The target is the DNA packaging protein from Fructilactobacillus.

Target sequence: MLLLNTDEDLNSLKDTLRILTDEDDSILRNYLNTAEVSLQTAVGKDFNGFYSNDDVKTLYRTACYALAGTLYTYRVSVTDSAQYPVNSTYDSIVGALRGMYLQAESEAENG

Starting nanobody binder, numbered sequentially rather than by an antibody scheme: QVQLQESGGGLVQAGGSLRLSCAASGRTSSIDAMAWFRQTPGKEREFVAAIILSNGTALYADSVKGRLTISRGNAKNTVSLQMNVLKPDDTAVYYCAAIRLTSTYLIFYWGQGTQVTVSS

The two are predicted to dock like this:
Amino acid sequence: MLLLNTDEDLNSLKDTLRILTDEDDSILRNYLNTAEVSLQTAVGKDFNGFYSNDDVKTLYRTACYALAGTLYTYRVSVTDSAQYPVNSTYDSIVGALRGMYLQAESEAENG
Amino acid sequence: QVQLQESGGGLVQAGGSLRLSCAASGRTSSIDAMAWFRQTPGKEREFVAAIILSNGTALYADSVKGRLTISRGNAKNTVSLQMNVLKPDDTAVYYCAAIRLTSTYLIFYWGQGTQVTVSS
Repeated sequence: MLLLNTDEDLNSLKDTLRILTDEDDSILRNYLNTAEVSLQTAVGKDFNGFYSNDDVKTLYRTACYALAGTLYTYRVSVTDSAQYPVNSTYDSIVGALRGMYLQAESEAENG
Repeated sequence: QVQLQESGGGLVQAGGSLRLSCAASGRTSSIDAMAWFRQTPGKEREFVAAIILSNGTALYADSVKGRLTISRGNAKNTVSLQMNVLKPDDTAVYYCAAIRLTSTYLIFYWGQGTQVTVSS
């Protein structure tokens, strides 16, 4: 399930990118959706409200906004294949989320 | 290094159904997810649906949730998009994408697209 599909999330992304107009709202929504696909592919699907935990959701939102910003910045480079660099902050957040996810899975199986 | 071929597009009346397919070939073992996007003239490609290949988890844009279903196909490296209760607003070129995640890059491979036209 996509988790950042509210107007508040779109506006937060725009604030992060310092975008003051509505001209690119549909494009930004599209990249935010794409960022969520990438994040859940890297970390895992939602289960037992994993992404609703405040610490998890803060990290998830931060990583998704960072990735959506990268996709937005590099949007003009569309070919048969496209490569979008991810930064070390994004990679560190994904690592933290994967660790929290493994712990949550372990607790669900033992609990 | 990954080639994608879409099929199943065409003309259909509003309320009708279509099933799109996408087959991936080449270095497919590195693909982490497959997705459908759509595009109308003069606009950017819009996310429609994605499926995570390792576990079959499907993710949908709000505009299509409940009407469109993405699934892994019968053949290896194939995904399909079942499109029900089609509306004129669903008219677009539908592109298949393959997504590869690395520690330093997010990589997309794109198909050439298949036209879906929904008449009222």

All structures and binding effects here come from computation, not from measurement.

Q: Binder Ile52 in CDR2 rests against target Gln40 and Thr41, and Thr104 in CDR3 shares a backbone hydrogen bond with target Val86. What follows from changing Ile52 to Arg and Thr104 to Ser?

A: The pair is predicted to destabilize the complex greatly. No reliable binding arrangement emerges, so contacts cannot show which change is responsible.

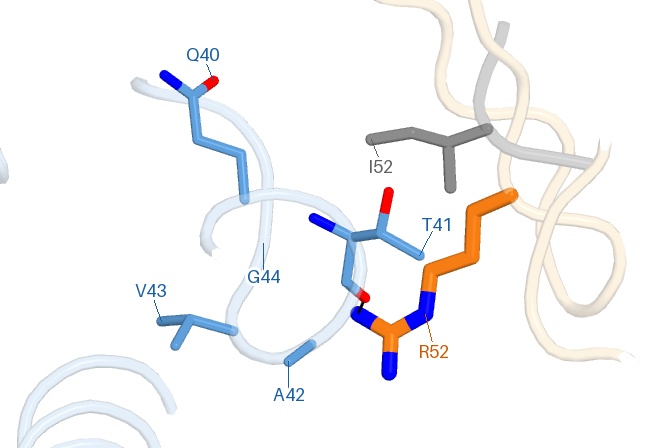
Ile52 to Arg, with the old side chain gray, the new one orange and target residues Gln40 through Gly44 blue. These views use one predicted model apiece and draw its polar contacts as dashes; the text follows the consensus of the predictions, so the two can differ.

Q: What if Ile52 to Arg is instead combined with Thr57 to Ser, at a CDR2 position touching target Lys45?

A: This is also a far poorer predicted binder, with no dependable model of the complex. The shared change suggests that a long, positive arginine is hard to accommodate in this CDR2 setting.

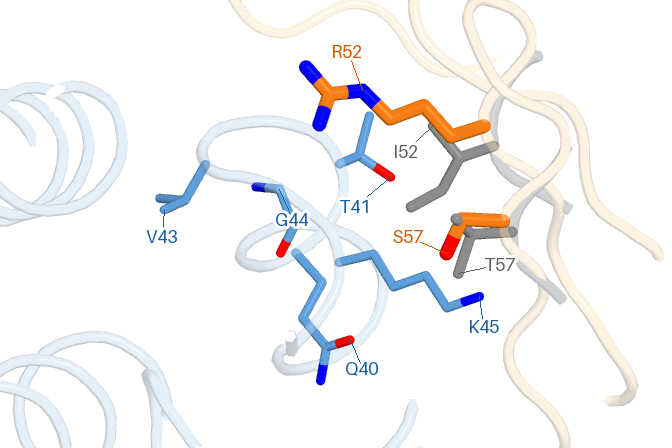
Ile52 to Arg and Thr57 to Ser, near target Gln40, Thr41 and Lys45.

Q: Binder Ile107 in CDR3 lies against target Gln83. How does Ile107 to Leu fare?

A: The design is predicted to bind more weakly. Leucine still touches Gln83, so the contacts offer no explanation. Isoleucine branches close to the backbone, which may favor the extended shape CDR3 needs to pair with a target strand.

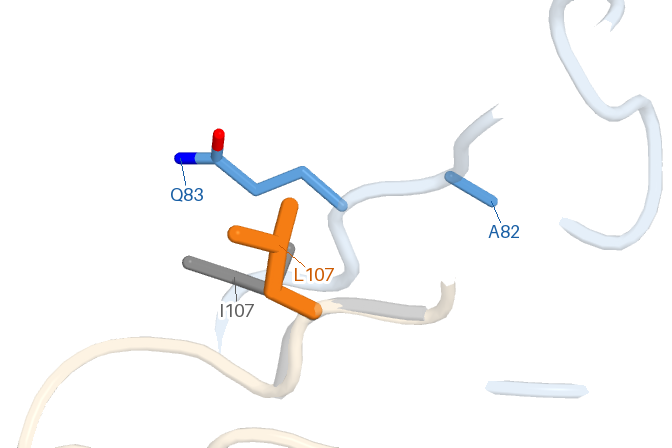
Ile107 to Leu, beside target Ala82 and Gln83.

Q: What does Thr57 to Ser do alone, where the binder meets target Lys45?

A: It is predicted to stabilize the complex, and this design becomes the template for subsequent trials. Serine keeps the Lys45 contact, while binder Asp62 loses its packing against target Asn5. Neither explains the gain, though shedding a methyl group may let the loop settle more easily.

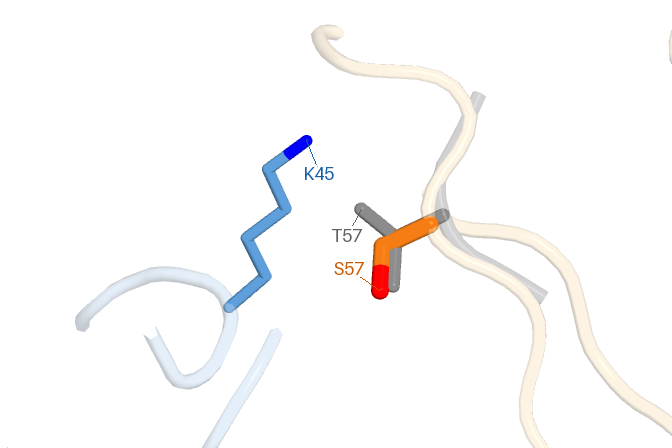
Thr57 to Ser, beside target Lys45.

Q: Binder Asp32 in CDR1 grazes target Thr41, and Tyr105 in CDR3 lies against target Gln83 and Pro85. What comes of Asp32 to Ser with Tyr105 to Gln?

A: The result is a poorer predicted binder. Ser32 remains peripheral, Gln105 hydrogen-bonds to Gln83 but leaves Pro85, and binder Leu101 loses its packing against Thr41. Aromatic rings stack well on proline, so losing tyrosine may be the cost, although neither change is isolated.

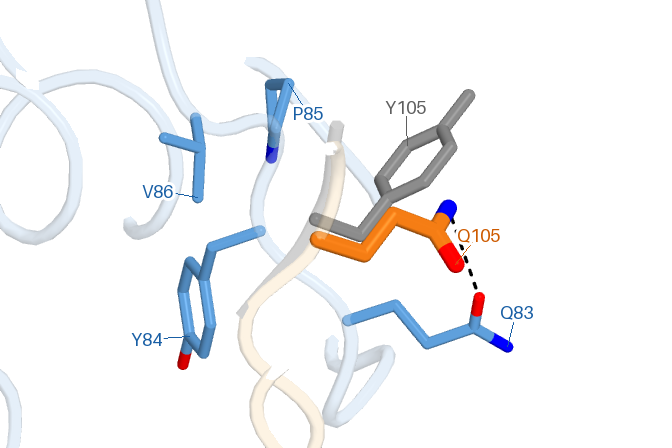
Tyr105 to Gln, along target Gln83 through Val86.

Q: Binder Ile52 contacts target Gln40 and Thr41. Leu106 in CDR3 touches target Ser38 and Leu67 and pairs backbones with target Tyr84. What about Ile52 to Thr with Leu106 to Gln?

A: Together they are predicted to be harmless but bring no gain, so the template stays. Thr52 hydrogen-bonds to Thr41. Gln106 hydrogen-bonds to Ser38, touches target Leu67 and Val86, and keeps the backbone pairing. The new polar bonds may offset lost hydrophobic contact.

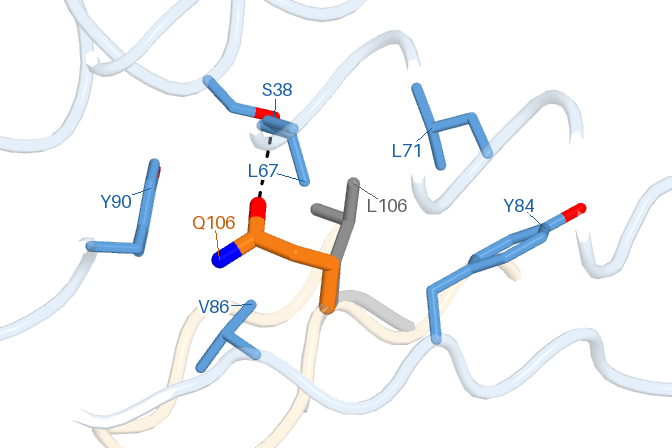
Leu106 to Gln, among target Ser38, Leu67, Tyr84 and Val86.

Q: With binder Ile52 against target Gln40 and Thr41, and Thr102 in CDR3 just brushing target Val86, what is the effect of Ile52 to Asn plus Thr102 to Met?

A: The combination is predicted to be harmful. Asn52 hardly reaches Thr41, and Met102 finds no lasting partner. Unlike threonine, asparagine seems to give up packing at position 52 without a hydrogen bond in return, though methionine may contribute too.

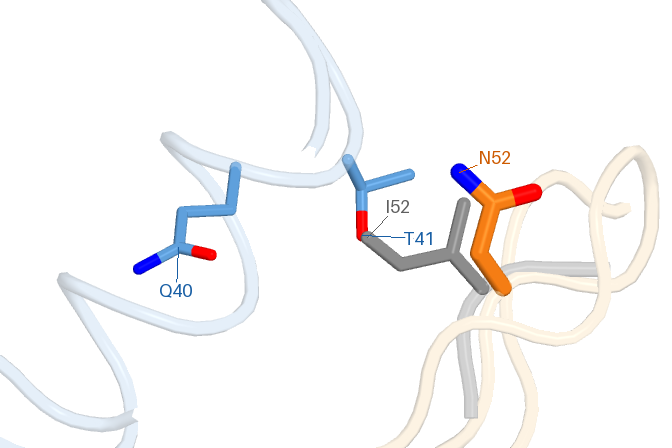
Ile52 to Asn, near target Gln40 and Thr41.

Q: Binder Thr104 bonds through its backbone to target Val86. What does Thr104 to Ser do by itself?

A: Predicted binding is essentially unchanged, and the template keeps threonine. Serine makes the same backbone bond, suggesting that the methyl group matters little and that arginine was the trouble in the first trial.

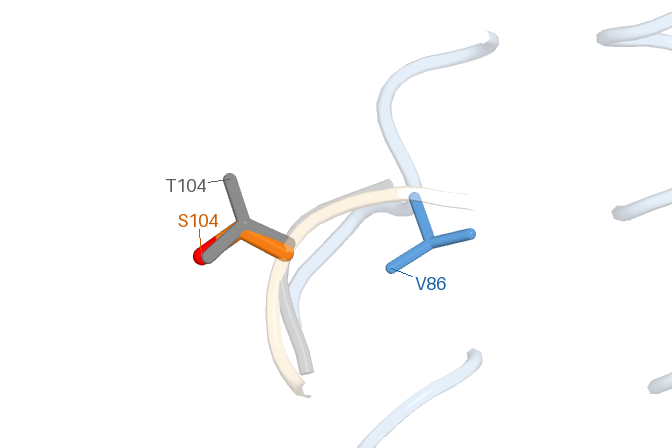
Thr104 to Ser, beside target Val86.

Q: In CDR3, the Leu106 side chain meets target Ser38 and Leu67, while Phe108 rests on target Thr34 and Tyr84. How do Leu106 to Tyr and Phe108 to Leu fare?

A: They are predicted to destabilize the complex severely. Tyr106 adds contacts with target Thr34, Leu71 and Tyr84 and a hydrogen bond to Ser38. Leu108 keeps only its backbone bond to target Ala82. Tyrosine may crowd the site, or fail to replace the packing lost at position 108.

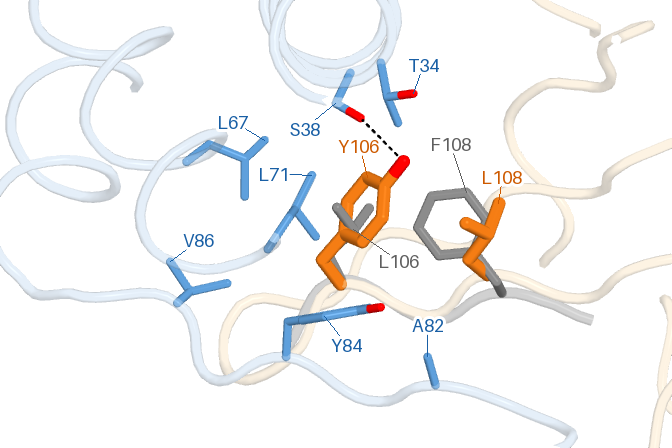
Leu106 to Tyr and Phe108 to Leu, among target Thr34, Ser38, Leu67, Leu71 and Tyr84.

Q: Binder Leu59 in CDR2 nestles among target Met1, Leu2, Val37 and Gln40, and Ser103 in CDR3 skims target Val86 and Asp91. What follows from Leu59 to Val with Ser103 to Gly?

A: The design is predicted to bind much more weakly and cannot be placed reliably on the target. Valine may be too short for this largely hydrophobic patch, or glycine may loosen CDR3.

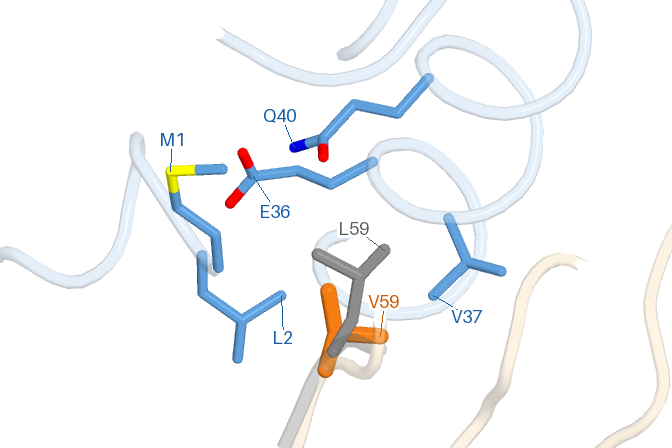
Leu59 to Val, among target Met1, Leu2, Val37 and Gln40.

Q: Binder Asn55 in CDR2 lightly touches target Lys45, and Leu101 in CDR3 sits against target Ser38, Thr41 and Ala42. What about Asn55 to Gly with Leu101 to Phe?

A: This pair is predicted to be very harmful, leaving no trustworthy structure to inspect. A rigid ring may not fit against the target helix, but added flexibility from glycine could also be responsible.

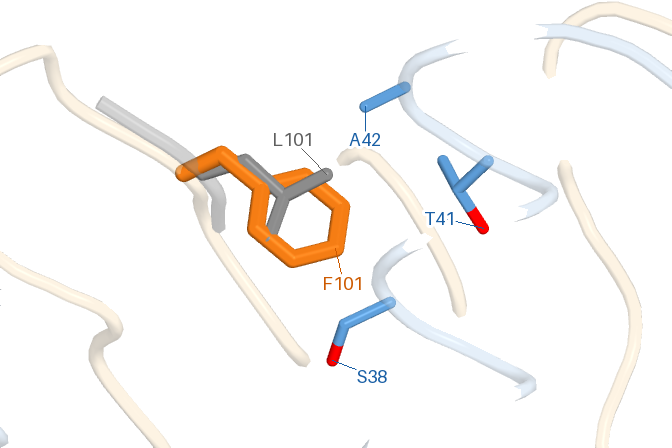
Leu101 to Phe, beside target Ser38, Thr41 and Ala42.

Q: Binder Tyr105 covers target Gln83 and Pro85, and binder Phe108 covers target Thr34 and Tyr84. What happens with Tyr105 to Leu and Phe108 to Trp?

A: A far poorer predicted binder results. Leu105 holds Pro85 but loses Gln83, while Trp108 retains the partners phenylalanine had. The cost could lie in the missing tyrosine ring, the bulk of tryptophan, or both.

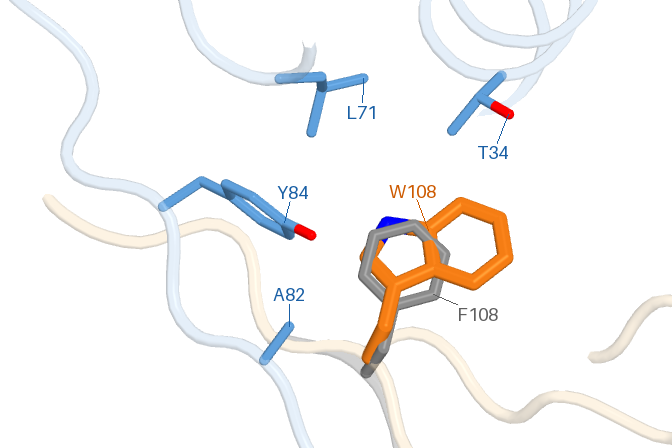
Phe108 to Trp, among target Thr34, Leu71, Ala82 and Tyr84.

Q: Binder Ala58 in CDR2 only just reaches target Met1. How does Ala58 to Ile fare alongside Phe108 to Val, which replaces the ring against target Thr34 and Tyr84?

A: The design is predicted to bind far more weakly. Ile58 remains marginal, and Val108 keeps Tyr84 but loses Thr34. Among other shifts, binder Leu59 parts from target Gln40. Valine is probably too short to span its site, though isoleucine may also disturb CDR2.

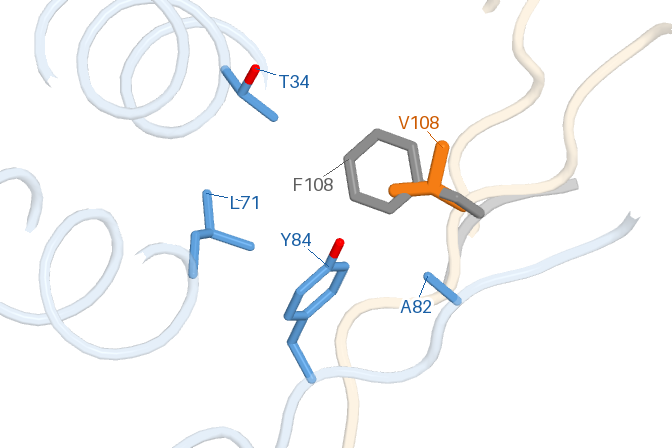
Phe108 to Val, among target Thr34, Leu71, Ala82 and Tyr84.

Q: At the same contact with target Thr34 and Tyr84, what does Phe108 to Met do alone?

A: It is predicted to be harmless, with no advantage over the template, which keeps phenylalanine. Methionine reaches both residues and preserves the backbone bond to target Ala82. Reach and fit therefore seem to matter more here than aromatic character.

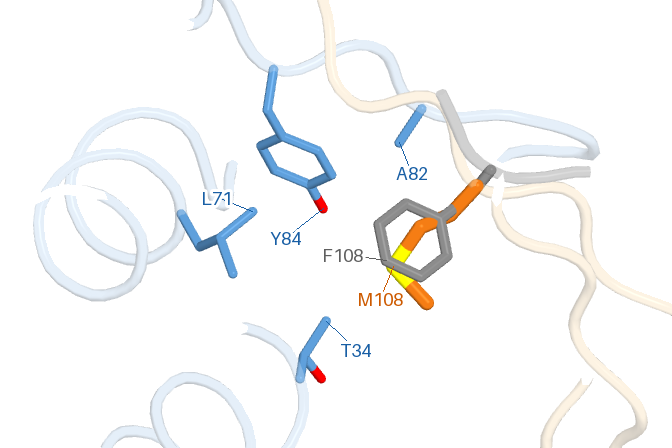
Phe108 to Met, among target Thr34, Leu71, Ala82 and Tyr84.

Q: Binder Asn55 makes only glancing contact with target Lys45. What is the effect of Asn55 to Met?

A: The change is predicted to destabilize the complex. Methionine settles against target Gly44 and Lys45, so lost contact is not the explanation. A polar residue may simply suit this spot beside a charged lysine better.

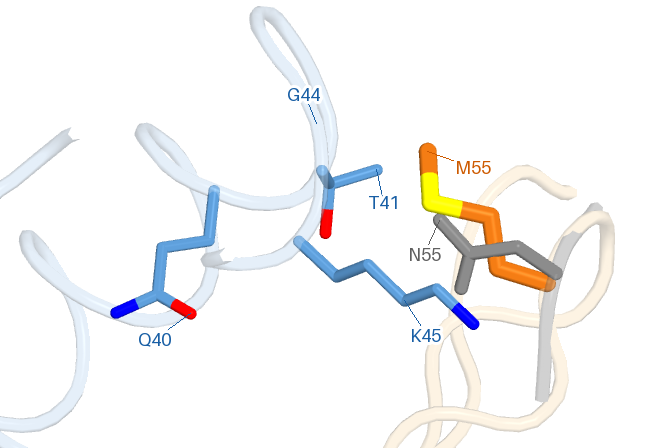
Asn55 to Met, near target Gly44 and Lys45.

Q: Binder Ile52 leans on target Gln40 and Thr41, with binder Asn55 at the edge of target Lys45. What comes of Ile52 to Arg with Asn55 to Asp?

A: This design is predicted to bind more tightly and becomes the template. Arg52 lies against Thr41 and hydrogen-bonds to its backbone, while Asp55 only brushes Lys45. Binder Ala33 gains contact with Thr41, and binder Leu59 loses target Leu2.

Only Asp55 separates this design from that of the second trial, so the value of arginine depends on its neighbor. The negative aspartate may hold it in position or offset its charge near Lys45. Aspartate has not been tried with Ile52.

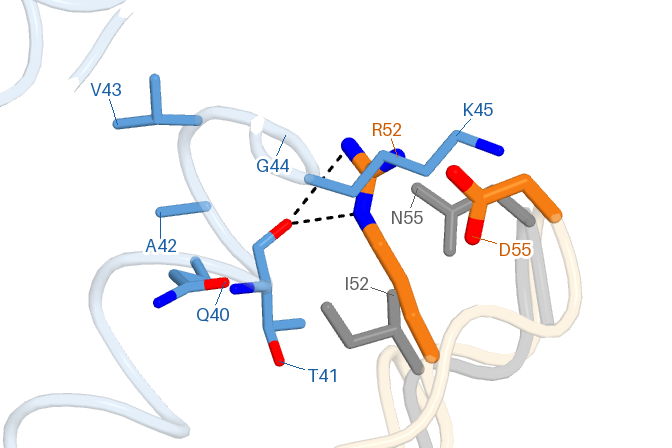
Ile52 to Arg and Asn55 to Asp, along target Gln40 through Lys45.

Q: Binder Arg52 now touches target Thr41 and bonds to its backbone. How does Arg52 to Ser fare?

A: It is predicted to be very harmful, and the model no longer settles on a credible complex. Serine is probably too short to supply either interaction, and Asp55 does not make up for it.

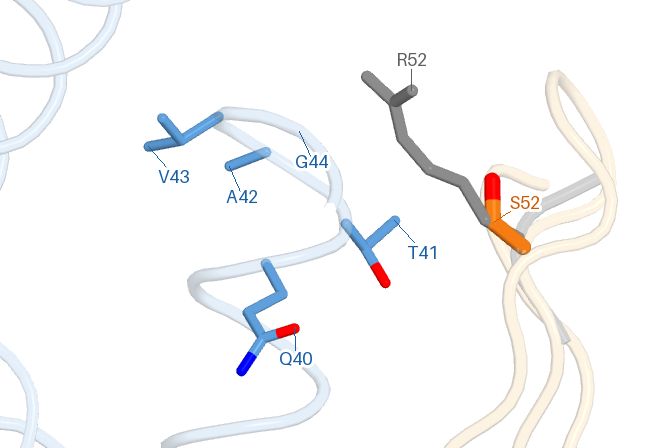
Arg52 to Ser, along target Gln40 through Gly44.

Q: Binder Met34 in CDR1 has no persistent target contact, while binder Leu106 meets target Ser38 and Leu67. What follows from Met34 to Val with Leu106 to Ile?

A: The result is a better predicted binder, and both changes enter the template. Ile106 trades Ser38 for target Val86, keeping Leu67 and the backbone bond to target Tyr84. Val34 still has no stable contact. Isoleucine may suit the strand and its hydrophobic neighbors, or valine may help within the nanobody fold; the trial cannot separate them.

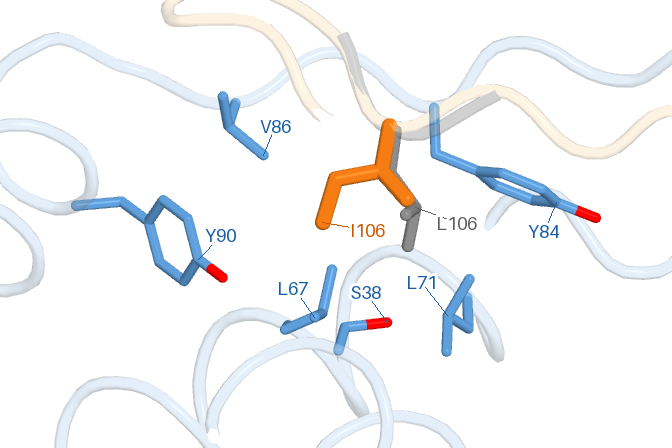
Leu106 to Ile, among target Ser38, Leu67, Tyr84 and Val86.

Q: Binder Leu101 rests on target Thr41 and Ala42, and binder Ile106 on target Leu67 and Val86. What about Leu101 to Pro with Ile106 to Leu?

A: The pair is predicted to destabilize the complex greatly, with no reliable arrangement found. Earlier templates accommodated Leu106, so proline is the likelier cause, perhaps by bending CDR3 and removing its contact with the helix.

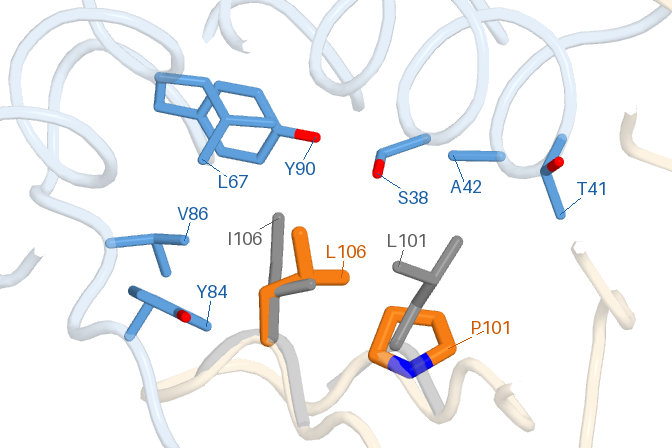
Leu101 to Pro and Ile106 to Leu, near target Thr41, Ala42, Leu67 and Val86.

The best design overall carries Met34 to Val, Ile52 to Arg, Asn55 to Asp, Thr57 to Ser and Leu106 to Ile. It is a far better predicted binder than the start, with a confidently modelled interface.

Its sequence: QVQLQESGGGLVQAGGSLRLSCAASGRTSSIDAVAWFRQTPGKEREFVAAIRLSDGSALYADSVKGRLTISRGNAKNTVSLQMNVLKPDDTAVYYCAAIRLTSTYIIFYWGQGTQVTVSS

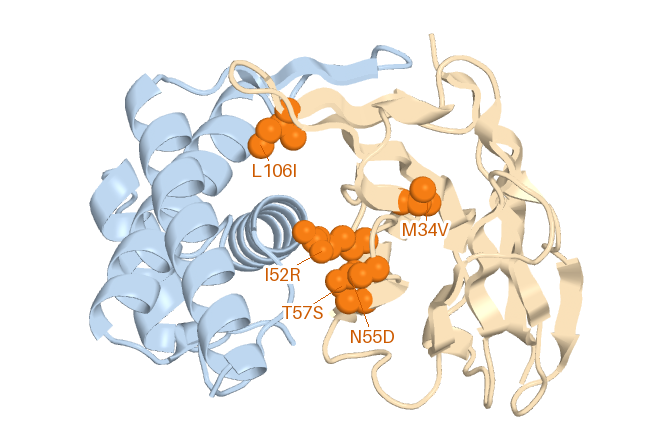
The whole final complex, with the target pale blue, the binder pale orange and the side chains that differ from the start as orange spheres.

Against this target, the predictions favor an extended CDR3 whose residues 104, 106, 108 and 110 pair backbones with target Val86, Tyr84, Ala82 and Asp80. Along it, they favor keeping Tyr105 against target Gln83 and Pro85, isoleucine over leucine at 107, and Phe or Met at 108 to span target Thr34 and Tyr84. Position 106 suits a medium-sized side chain against target Leu67, best as isoleucine alongside binder Val34, while 104 accepts Thr or Ser.

On the target's helical face, they favor retaining binder Leu59 and Leu101; framework Phe47, never varied, also lies there against target Asn33 and Val37. In CDR2, they prefer Arg52 bonded to target Thr41, provided Asp55 accompanies it, and a small Ser57 beside target Lys45.

They disfavor Arg52 without that acidic neighbor, serine at 52 and methionine at 55. Paired changes also warn, less conclusively, against shortening Leu59, placing Phe or Pro at 101, removing the ring at 105, placing Tyr at 106, and using Leu, Val or Trp at 108.